The target is a Megavirus protein annotated as a phage protein, possibly a single domain of it.

Target sequence: MSLIKKLTPAQKKIFDDFENTTQEQLNAMSPIEYRCWADKYREFHDQHFPNSCICLPRQRSAEEILQRKSEDREFHKFHFQRAVEMALHDALASDSCFTIEDFMKKFNTRLNENL

Starting minibinder sequence: MEEEILLTAEEFLEALREIKRKRKSGEEMSPLEQRAAELAEELEDLLDEFGGGDLEEPMEVFRNLLEVLAGIIRERREARQ

In silico complex, binder last:
Amino acid sequence: MSLIKKLTPAQKKIFDDFENTTQEQLNAMSPIEYRCWADKYREFHDQHFPNSCICLPRQRSAEEILQRKSEDREFHKFHFQRAVEMALHDALASDSCFTIEDFMKKFNTRLNENL
Amino acid sequence: MEEEILLTAEEFLEALREIKRKRKSGEEMSPLEQRAAELAEELEDLLDEFGGGDLEEPMEVFRNLLEVLAGIIRERREARQ
Repeated sequence: MSLIKKLTPAQKKIFDDFENTTQEQLNAMSPIEYRCWADKYREFHDQHFPNSCICLPRQRSAEEILQRKSEDREFHKFHFQRAVEMALHDALASDSCFTIEDFMKKFNTRLNENL
Repeated sequence: MEEEILLTAEEFLEALREIKRKRKSGEEMSPLEQRAAELAEELEDLLDEFGGGDLEEPMEVFRNLLEVLAGIIRERREARQ
């Protein structure tokens, strides 16, 4: 969309400040601070992008944060292990020799495909 | 640095199986085998603690592990000659 491009430099900075707010920063806000932040972002959105809907990021509980971290660790561990297995399978299937550099390149390719 | 060593997946898997067998049986491991076992444990720990950020540290440990395994494979090839 070209509507973002139509923002003035000052408006672009305000938009970027909203968009660059991290989940950690959101979770550190009090409920009142979050509501104020969300209201200001919604007002900015409604003023400059009136024909689109906005879905604001939510605060997350300590339990949700811990659960997501656990899920992310299991996902990345599984992903890493799968990439090793796929790179080895490719080497076994081709019945080829390889250097460590060649293997690492294939491993990186497989790893990035699954992340 | 010496010339690149050409490796096979079978050689990697066999070296890993032998290290695992020695750990389970209590048989003495060579210095390179001990180093490989330590790197494998470090990699597992890093992956268990990794929370979705940069994979740079696990990747570096994994590369070091592969280099040690290549050294083990080189030693085994020389012993067969």

All structures and binding outcomes described here are computed, and none has been measured.

The first variant changes binder Ala9 to Ser, Leu43 to Met and Leu66 to Ala. In the starting design, our initial baseline, Ala9 touches target Ala91 and Leu92, Leu43 touches Phe80, and Leu66 lies against Ile100, Phe103 and Met104. The combination is predicted to be neutral and is not kept. Ser9 retains Leu92 and Met43 retains Phe80, while Ala66 only grazes Ile100. New contacts, including binder Ala70 with target Ile100, may offset the lost packing.

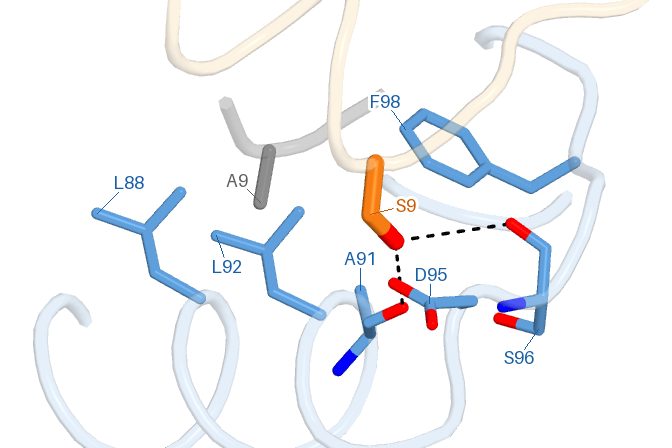
Binder Ala9 to Ser near target Ala91 and Leu92, with the old side chain gray, the new one orange and target residues blue. Dashes in these pictures mark polar contacts in a single prediction; the description keeps to bonds found in a majority of the models.

Next, binder Phe12 is mutated to Leu, Asp48 to His and Arg63 to Gln. Phe12 rests on target Phe98, Asp48 has a backbone hydrogen bond with Arg73 and a salt bridge with Lys77, and Arg63 pairs with Glu101. Predicted binding is essentially unchanged, and the baseline stands. The Phe98 and Arg73 contacts survive, and Gln63 meets target Met104. Both salt bridges disappear, as does one from binder Glu44 to Lys77, suggesting that this design can manage without them.

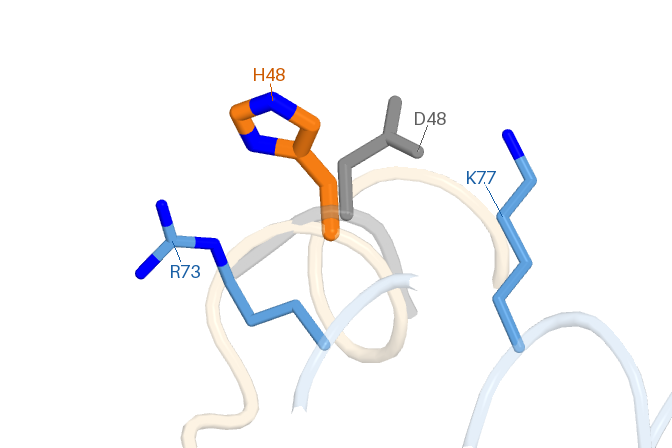
Binder Asp48 to His, beside target Arg73 and Lys77.

The third variant combines Leu7 to Val, Glu44 to Asp and Pro58 to Gln. Binder Leu7 holds target Phe98 through packing and a hydrogen bond between backbones, Glu44 pairs with Lys77, and Pro58 skims Phe80. This variant greatly outperforms the baseline in silico and replaces it. Val7 and Asp44 preserve the old interactions, while Gln58 lies against target His76 and hydrogen bonds to it. Binder Thr8, Ala9 and Phe12 gain contacts with Cys97, Phe98 and Ile100, respectively. Removing proline may also steady the binder's third helix, although no mutation can be credited individually.

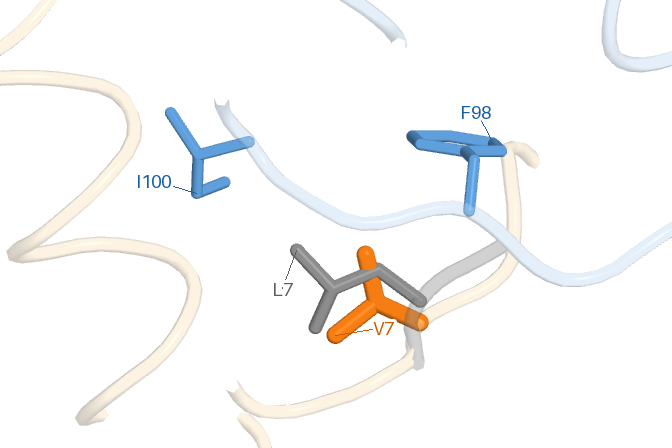
Binder Leu7 to Val, with target Phe98 and Ile100.

On this baseline, binder Leu13 is changed to Ile, Leu43 to Gly and Leu55 to Met. Leu13 touches target Leu92, the other two leucines touch Phe80, and Leu55 also reaches Leu111. The result is a much poorer predicted binder and is discarded. Ile13 keeps its partner and Met55 touches His76 and Leu111, but Gly43 has no lasting contact and binder Asp44 loses its salt bridge. Glycine's flexibility may weaken the second helix.

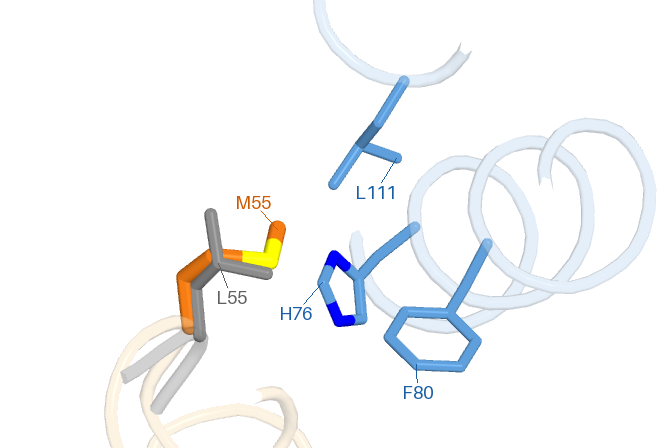
Binder Leu55 to Met among target His76, Phe80 and Leu111.

Consider now binder Asp48 to Lys, Phe50 to Trp and Arg63 to Glu. The charged residues pair with target Lys77 and Glu101, and Phe50 touches the target's Leu66 and Lys69. The set is predicted to be strongly deleterious. Trp50 contacts target Arg68 and Lys69, and both salt bridges vanish. Since their loss was tolerated earlier, placing like charges near each other is a plausible added cost.

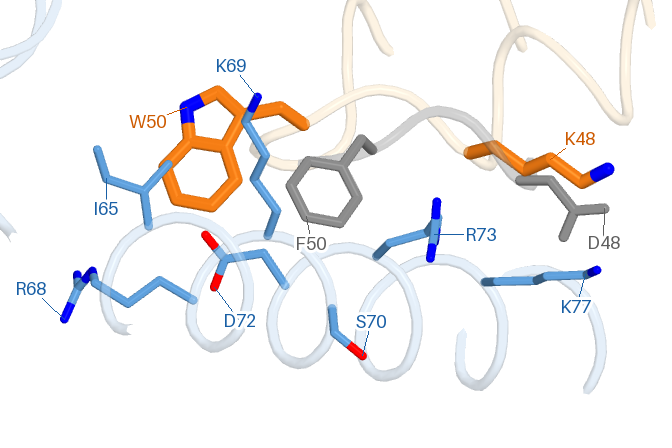
Binder Phe50 to Trp and Asp48 to Lys, near target Arg68, Lys69, Arg73 and Lys77.

A single mutation, Gly52 to Ile, alters a binder loop residue that only brushes target Arg73 and His76. It gives a better predicted binder, which becomes the baseline. Ile52 settles against His76, probably burying surface that glycine cannot cover. The gain comes even though binder Phe50 leaves target Leu66 and Lys69, and binder Leu55 draws away from Leu111.

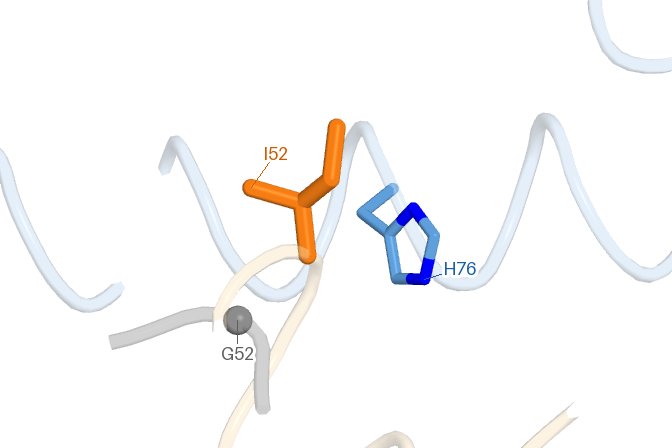
Binder Gly52 to Ile at target His76, with the old binder superimposed on the new pose.

The next variant carries Glu10 to Lys, Leu43 to Val and Leu47 to Val. Binder Glu10 scarcely reaches target Leu92, whereas both leucines lie on Phe80 and Leu47 also meets Lys77. It underperforms badly in silico, and the binder cannot be reliably placed on the target. No new contacts can be read, but valine is shorter than leucine and less suited to helices, so two together may disturb the second helix.

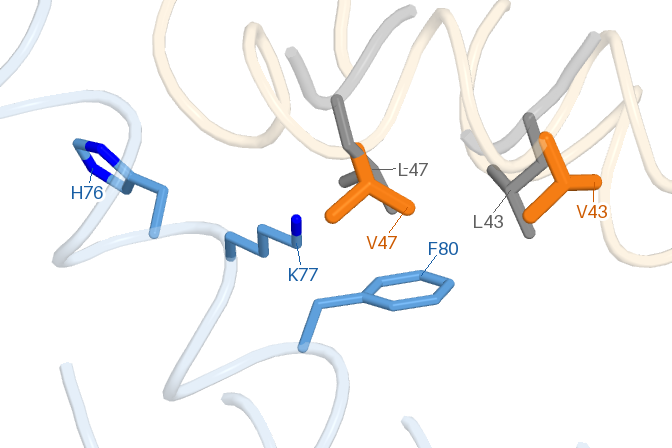
Binder Leu47 to Val and Leu43 to Val, with target His76, Lys77 and Phe80.

Another combination is binder Leu43 to Ile, Asp48 to Tyr and Arg63 to Met. Leu43 touches target Phe80, Asp48 engages Arg73 and Lys77, and Arg63 engages Glu101 and Met104. Predicted binding is far poorer, again without a trustworthy arrangement of the complex. A beta-branched helix residue and the removal of two charged partners might each contribute.

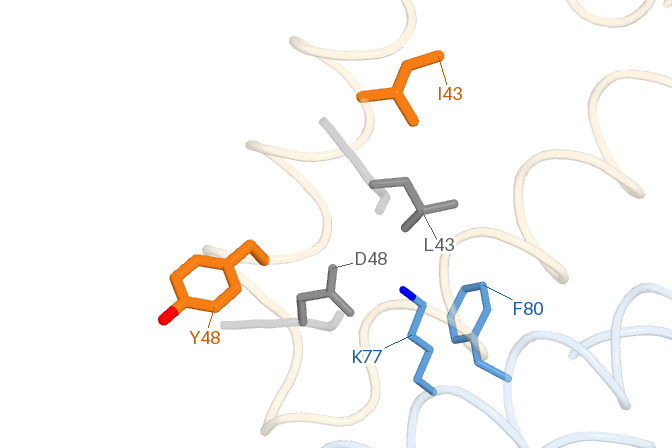
Binder Asp48 to Tyr and Leu43 to Ile near target Lys77 and Phe80, with the variant superimposed on the earlier design's pose.

Binder Glu49, in marginal contact with target Arg73, is then mutated to Phe. The change is predicted to be neutral and is not adopted. The ring makes equally little contact, suggesting that this position lies at the edge of the interface.

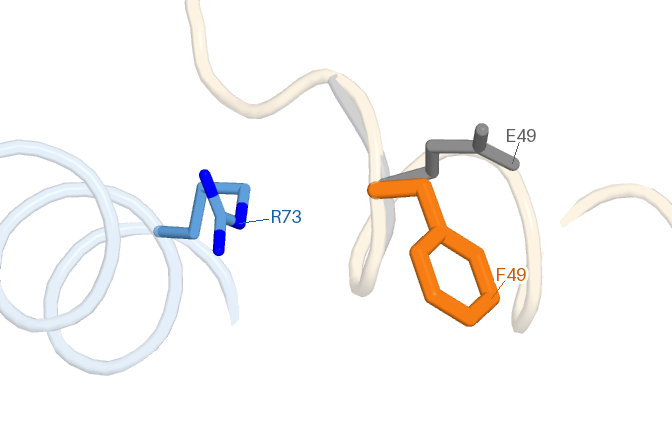
Binder Glu49 to Phe, beside target Arg73.

Phe62 to Leu changes a residue of the binder's third helix that is surrounded by target Phe80, Val84, Phe103, Met104 and Phe107. The variant roughly matches the baseline in silico and is set aside. Leu62 keeps all these partners except Phe103. Binder Leu55, Gln58 and Met59 gain packing while Leu13 and Ala70 lose it, so the effects may cancel.

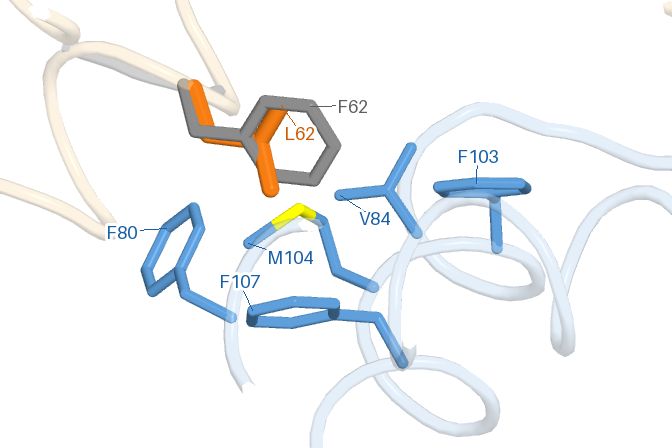
Binder Phe62 to Leu amid target Phe80, Val84, Phe103, Met104 and Phe107.

Binder Ala9 to Gly, Gly51 to Asp and Arg63 to Phe are tested together. Ala9 sits against target Ala91 and Leu92, Gly51 grazes Arg73 and His76, and Arg63 contacts Glu101 and Met104. The mutations are predicted to be highly deleterious and yield no dependable binding geometry. Contacts therefore offer no explanation, though adding glycine to a helix and removing it from a loop could both unsettle the backbone.

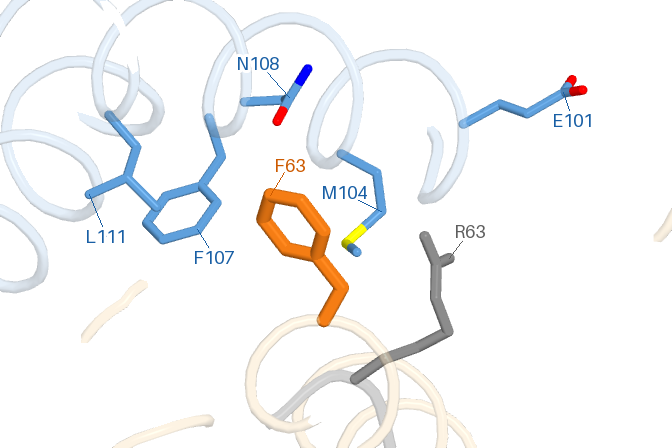
Binder Arg63 to Phe, near target Glu101, Met104 and Phe107.

The following variant has Asp48 to Glu, Ile52 to Val and Leu55 to Asp. Binder Asp48 engages target Arg73 and Lys77, Ile52 covers His76, and Leu55 lightly touches His76, Phe80 and Leu111. It underperforms the baseline in silico. Glu48 preserves the hydrogen bond and salt bridge, but Val52 has no persistent contact and Asp55 merely brushes His76. Reduced loop packing and a charge near nonpolar residues are both possible costs.

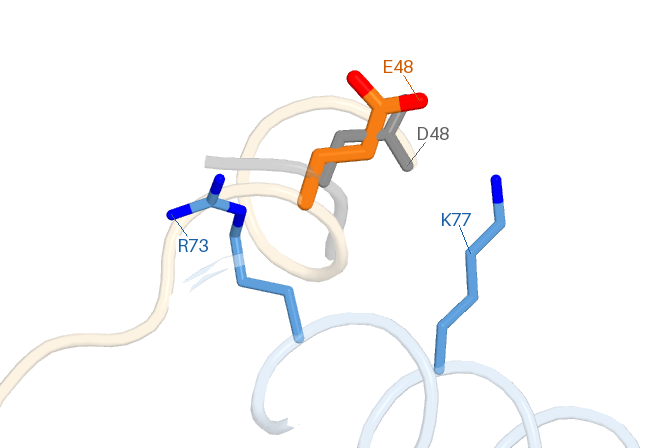
Binder Asp48 to Glu, with target Arg73 and Lys77.

Now binder Glu10 is changed to Arg, Leu43 to Phe and Ile52 to Glu. Glu10 hardly touches target Leu92, while Leu43 and Ile52 rest on Phe80 and His76. This is a much poorer predicted binder, whose position on the target is uncertain. Crowding at position 43 or the loss of a nonpolar side chain at 52 could be responsible, but the effects cannot be separated.

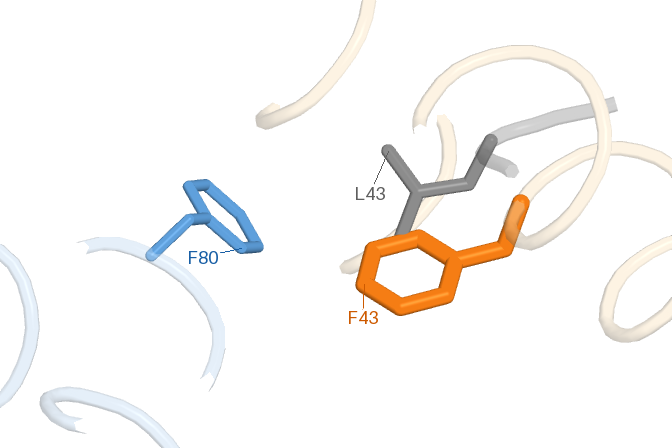
Binder Leu43 to Phe, next to target Phe80.

Ile5 to Tyr, Leu6 to Tyr and Ile52 to Phe place aromatic rings in the binder's loops. Ile5 skims target Phe98 and Thr99, Leu6 lies against Cys97 and Phe98, and Ile52 against His76. The variant underperforms by a wide margin in silico. Tyr5 remains peripheral and Phe52 retains His76, but Tyr6 loses Phe98, and binder Glu67 loses target Ile100. The larger rings may fit poorly along the target loop.

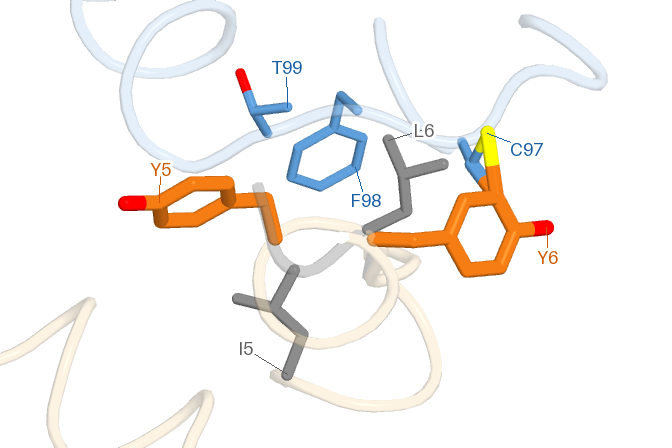
Binder Leu6 to Tyr and Ile5 to Tyr, along target Cys97, Phe98 and Thr99.

Binder Met59, which touches target Phe107 and Asn108, is next mutated to Trp. The change is predicted to be deleterious. Trp59 keeps both partners and adds Met104, so the contacts alone do not explain the result. A flexible side chain may follow this surface better than a large, rigid ring.

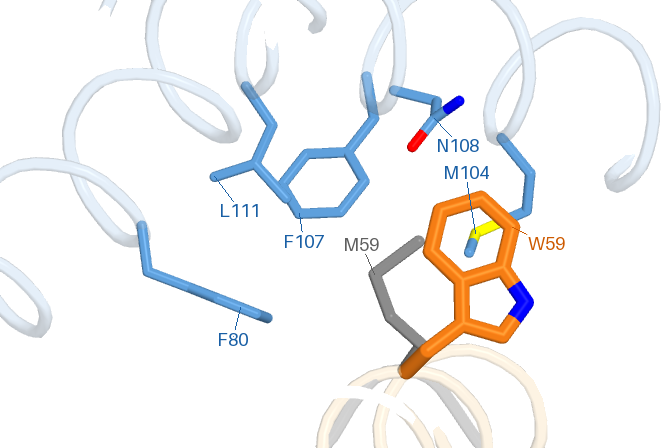
Binder Met59 to Trp, near target Met104, Phe107 and Asn108.

Asp48 to Tyr is then tested alone. Binder Asp48 has a backbone hydrogen bond with target Arg73 and both packs and pairs with Lys77, though it lies near the like-charged Glu74. The variant is a poorer predicted binder. Tyr48 retains only the hydrogen bond, while binder Ile52 gains target Leu115. Losing Lys77 probably matters in this baseline, but histidine was tolerated in an earlier combination without that salt bridge, so tyrosine's bulk may count too.

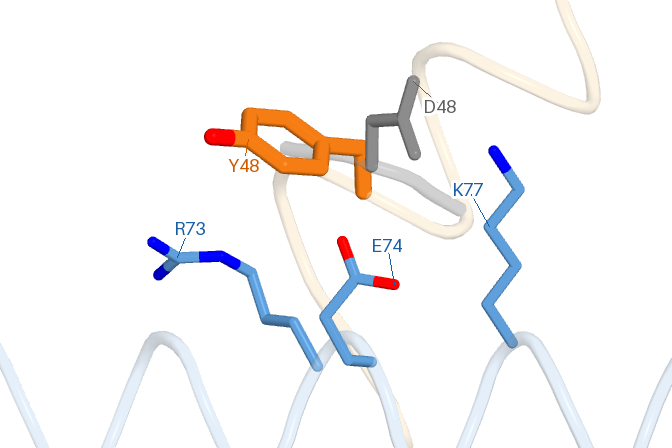
Binder Asp48 to Tyr, with target Arg73, Glu74 and Lys77.

Another variant joins binder Leu13 to Met, Glu49 to Met and Ile52 to Leu. Leu13 contacts target Leu92, Glu49 grazes Arg73, and Ile52 contacts His76. It underperforms in silico. Each replacement keeps the same partner, leaving the cause unclear, although finer differences in side-chain shape may be involved.

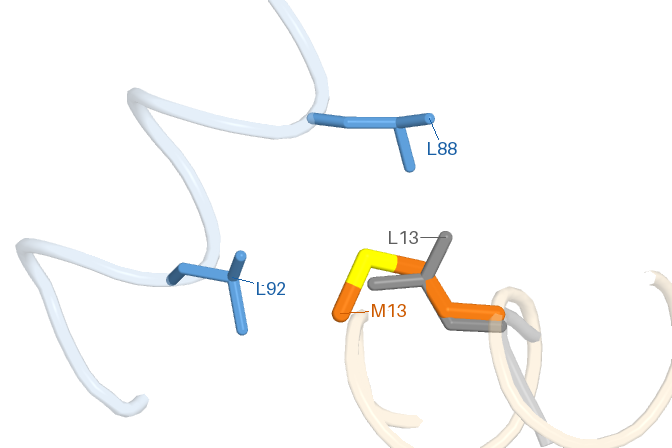
Binder Leu13 to Met, beside target Leu88 and Leu92.

Next come Glu10 to Arg, Phe50 to Gly and Phe62 to Leu. Binder Glu10 and Phe50 make only glancing contact with target Leu92 and Arg73, respectively, while Phe62 occupies the nonpolar patch around Phe80 and Phe107. The combination is predicted to be beneficial and becomes the baseline. Arg10 forms a salt bridge with target Asp95. Leu62 gives up Phe103, as binder Leu55, Gln58 and Met59 gain Leu111, Phe80 and Met104, respectively. Because Phe62 to Leu alone was neutral, the new salt bridge or Gly50 probably contributes. Arg10 also appeared in a much poorer variant, so its value may depend on the rest of the interface.

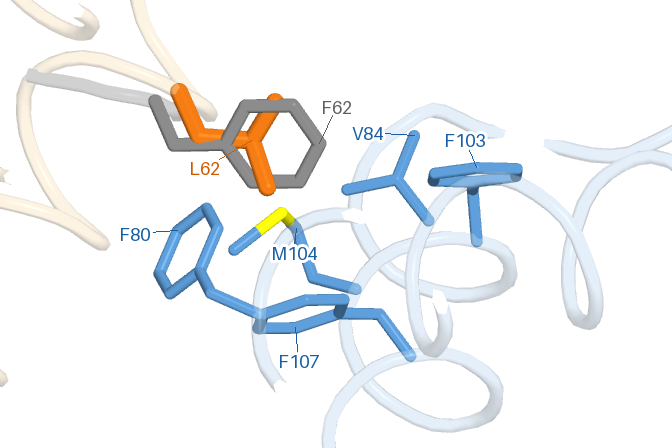
Binder Phe62 to Leu, with target Phe80, Val84, Phe103, Met104 and Phe107.

From there, binder Phe12 is mutated to Met, Leu43 to Ser and Leu66 to Met. Phe12 touches target Phe98 and Ile100, Leu43 touches Phe80, and Leu66 touches Ile100 and Phe103. The set is predicted to be neutral and is not retained. Met66 preserves its contacts, but Met12 makes only faint ones and Ser43 none that persist. Binder Leu13 also loses its packing and Asp44 its salt bridge. The contacts do not explain this tolerance, which cautions against blaming earlier declines simply on lost packing at position 43.

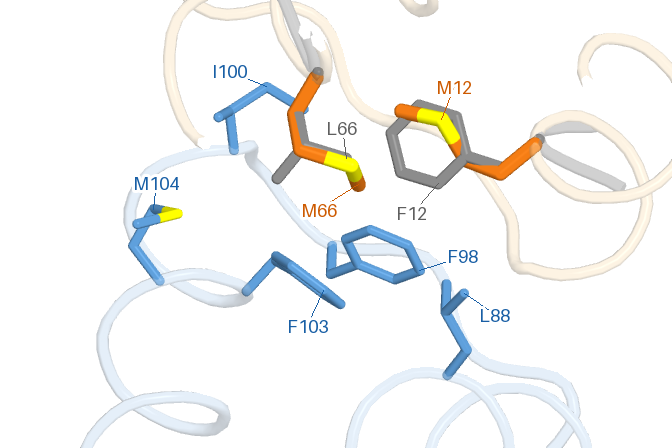
Binder Leu66 to Met and Phe12 to Met, near target Leu88, Phe98, Ile100 and Phe103.

The best design overall is a far better predicted binder than the start. It carries Leu7 to Val, Glu10 to Arg, Glu44 to Asp, Phe50 to Gly, Gly52 to Ile, Pro58 to Gln and Phe62 to Leu.

Final sequence: MEEEILVTAREFLEALREIKRKRKSGEEMSPLEQRAAELAEELDDLLDEGGIGDLEEQMEVLRNLLEVLAGIIRERREARQ

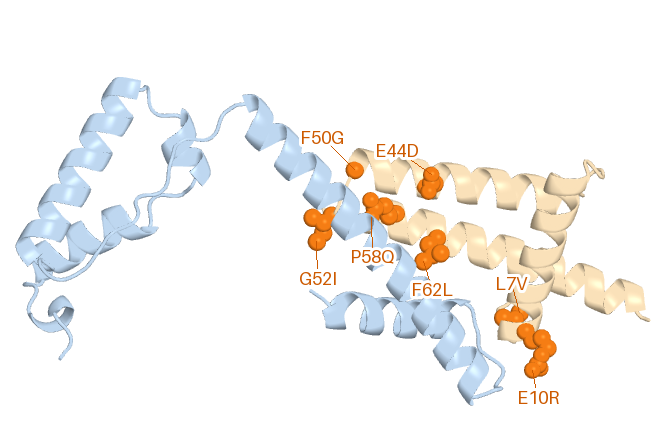
The final complex, with the target pale blue, the binder pale orange and side chains that differ from the start as orange spheres.

Against this target, the predictions favor nonpolar side chains of moderate size over the helical surface formed by Phe80, Val84, Ile100, Phe103, Met104, Phe107 and Leu111. Binder Leu43, Leu47, Leu55, Met59, Leu62 and Leu66 supply them, with phenylalanine serving about equally at 62. At target Phe98, the favored design has a backbone hydrogen bond from binder Val7, supported by packing from Leu6 and Phe12, while Ala9 and Leu13 cover target Leu92. Target His76 is best served by isoleucine at binder position 52 and a hydrogen-bonding glutamine at 58.

Around this packing, the predictions favor complementary charges: binder Asp44 and Asp48 opposite target Lys77, Arg10 opposite Asp95, and Arg63 opposite Glu101, although not every salt bridge is indispensable. The clearest changes to avoid, each predicted to be deleterious alone, are tryptophan at 59 and tyrosine at 48. With less certainty, because they were tested only in combinations, the predictions also disfavor reversed charges at 48 and 63, tyrosines at 5 and 6, replacements for Ile52, and glycine, phenylalanine or beta-branched residues at 43.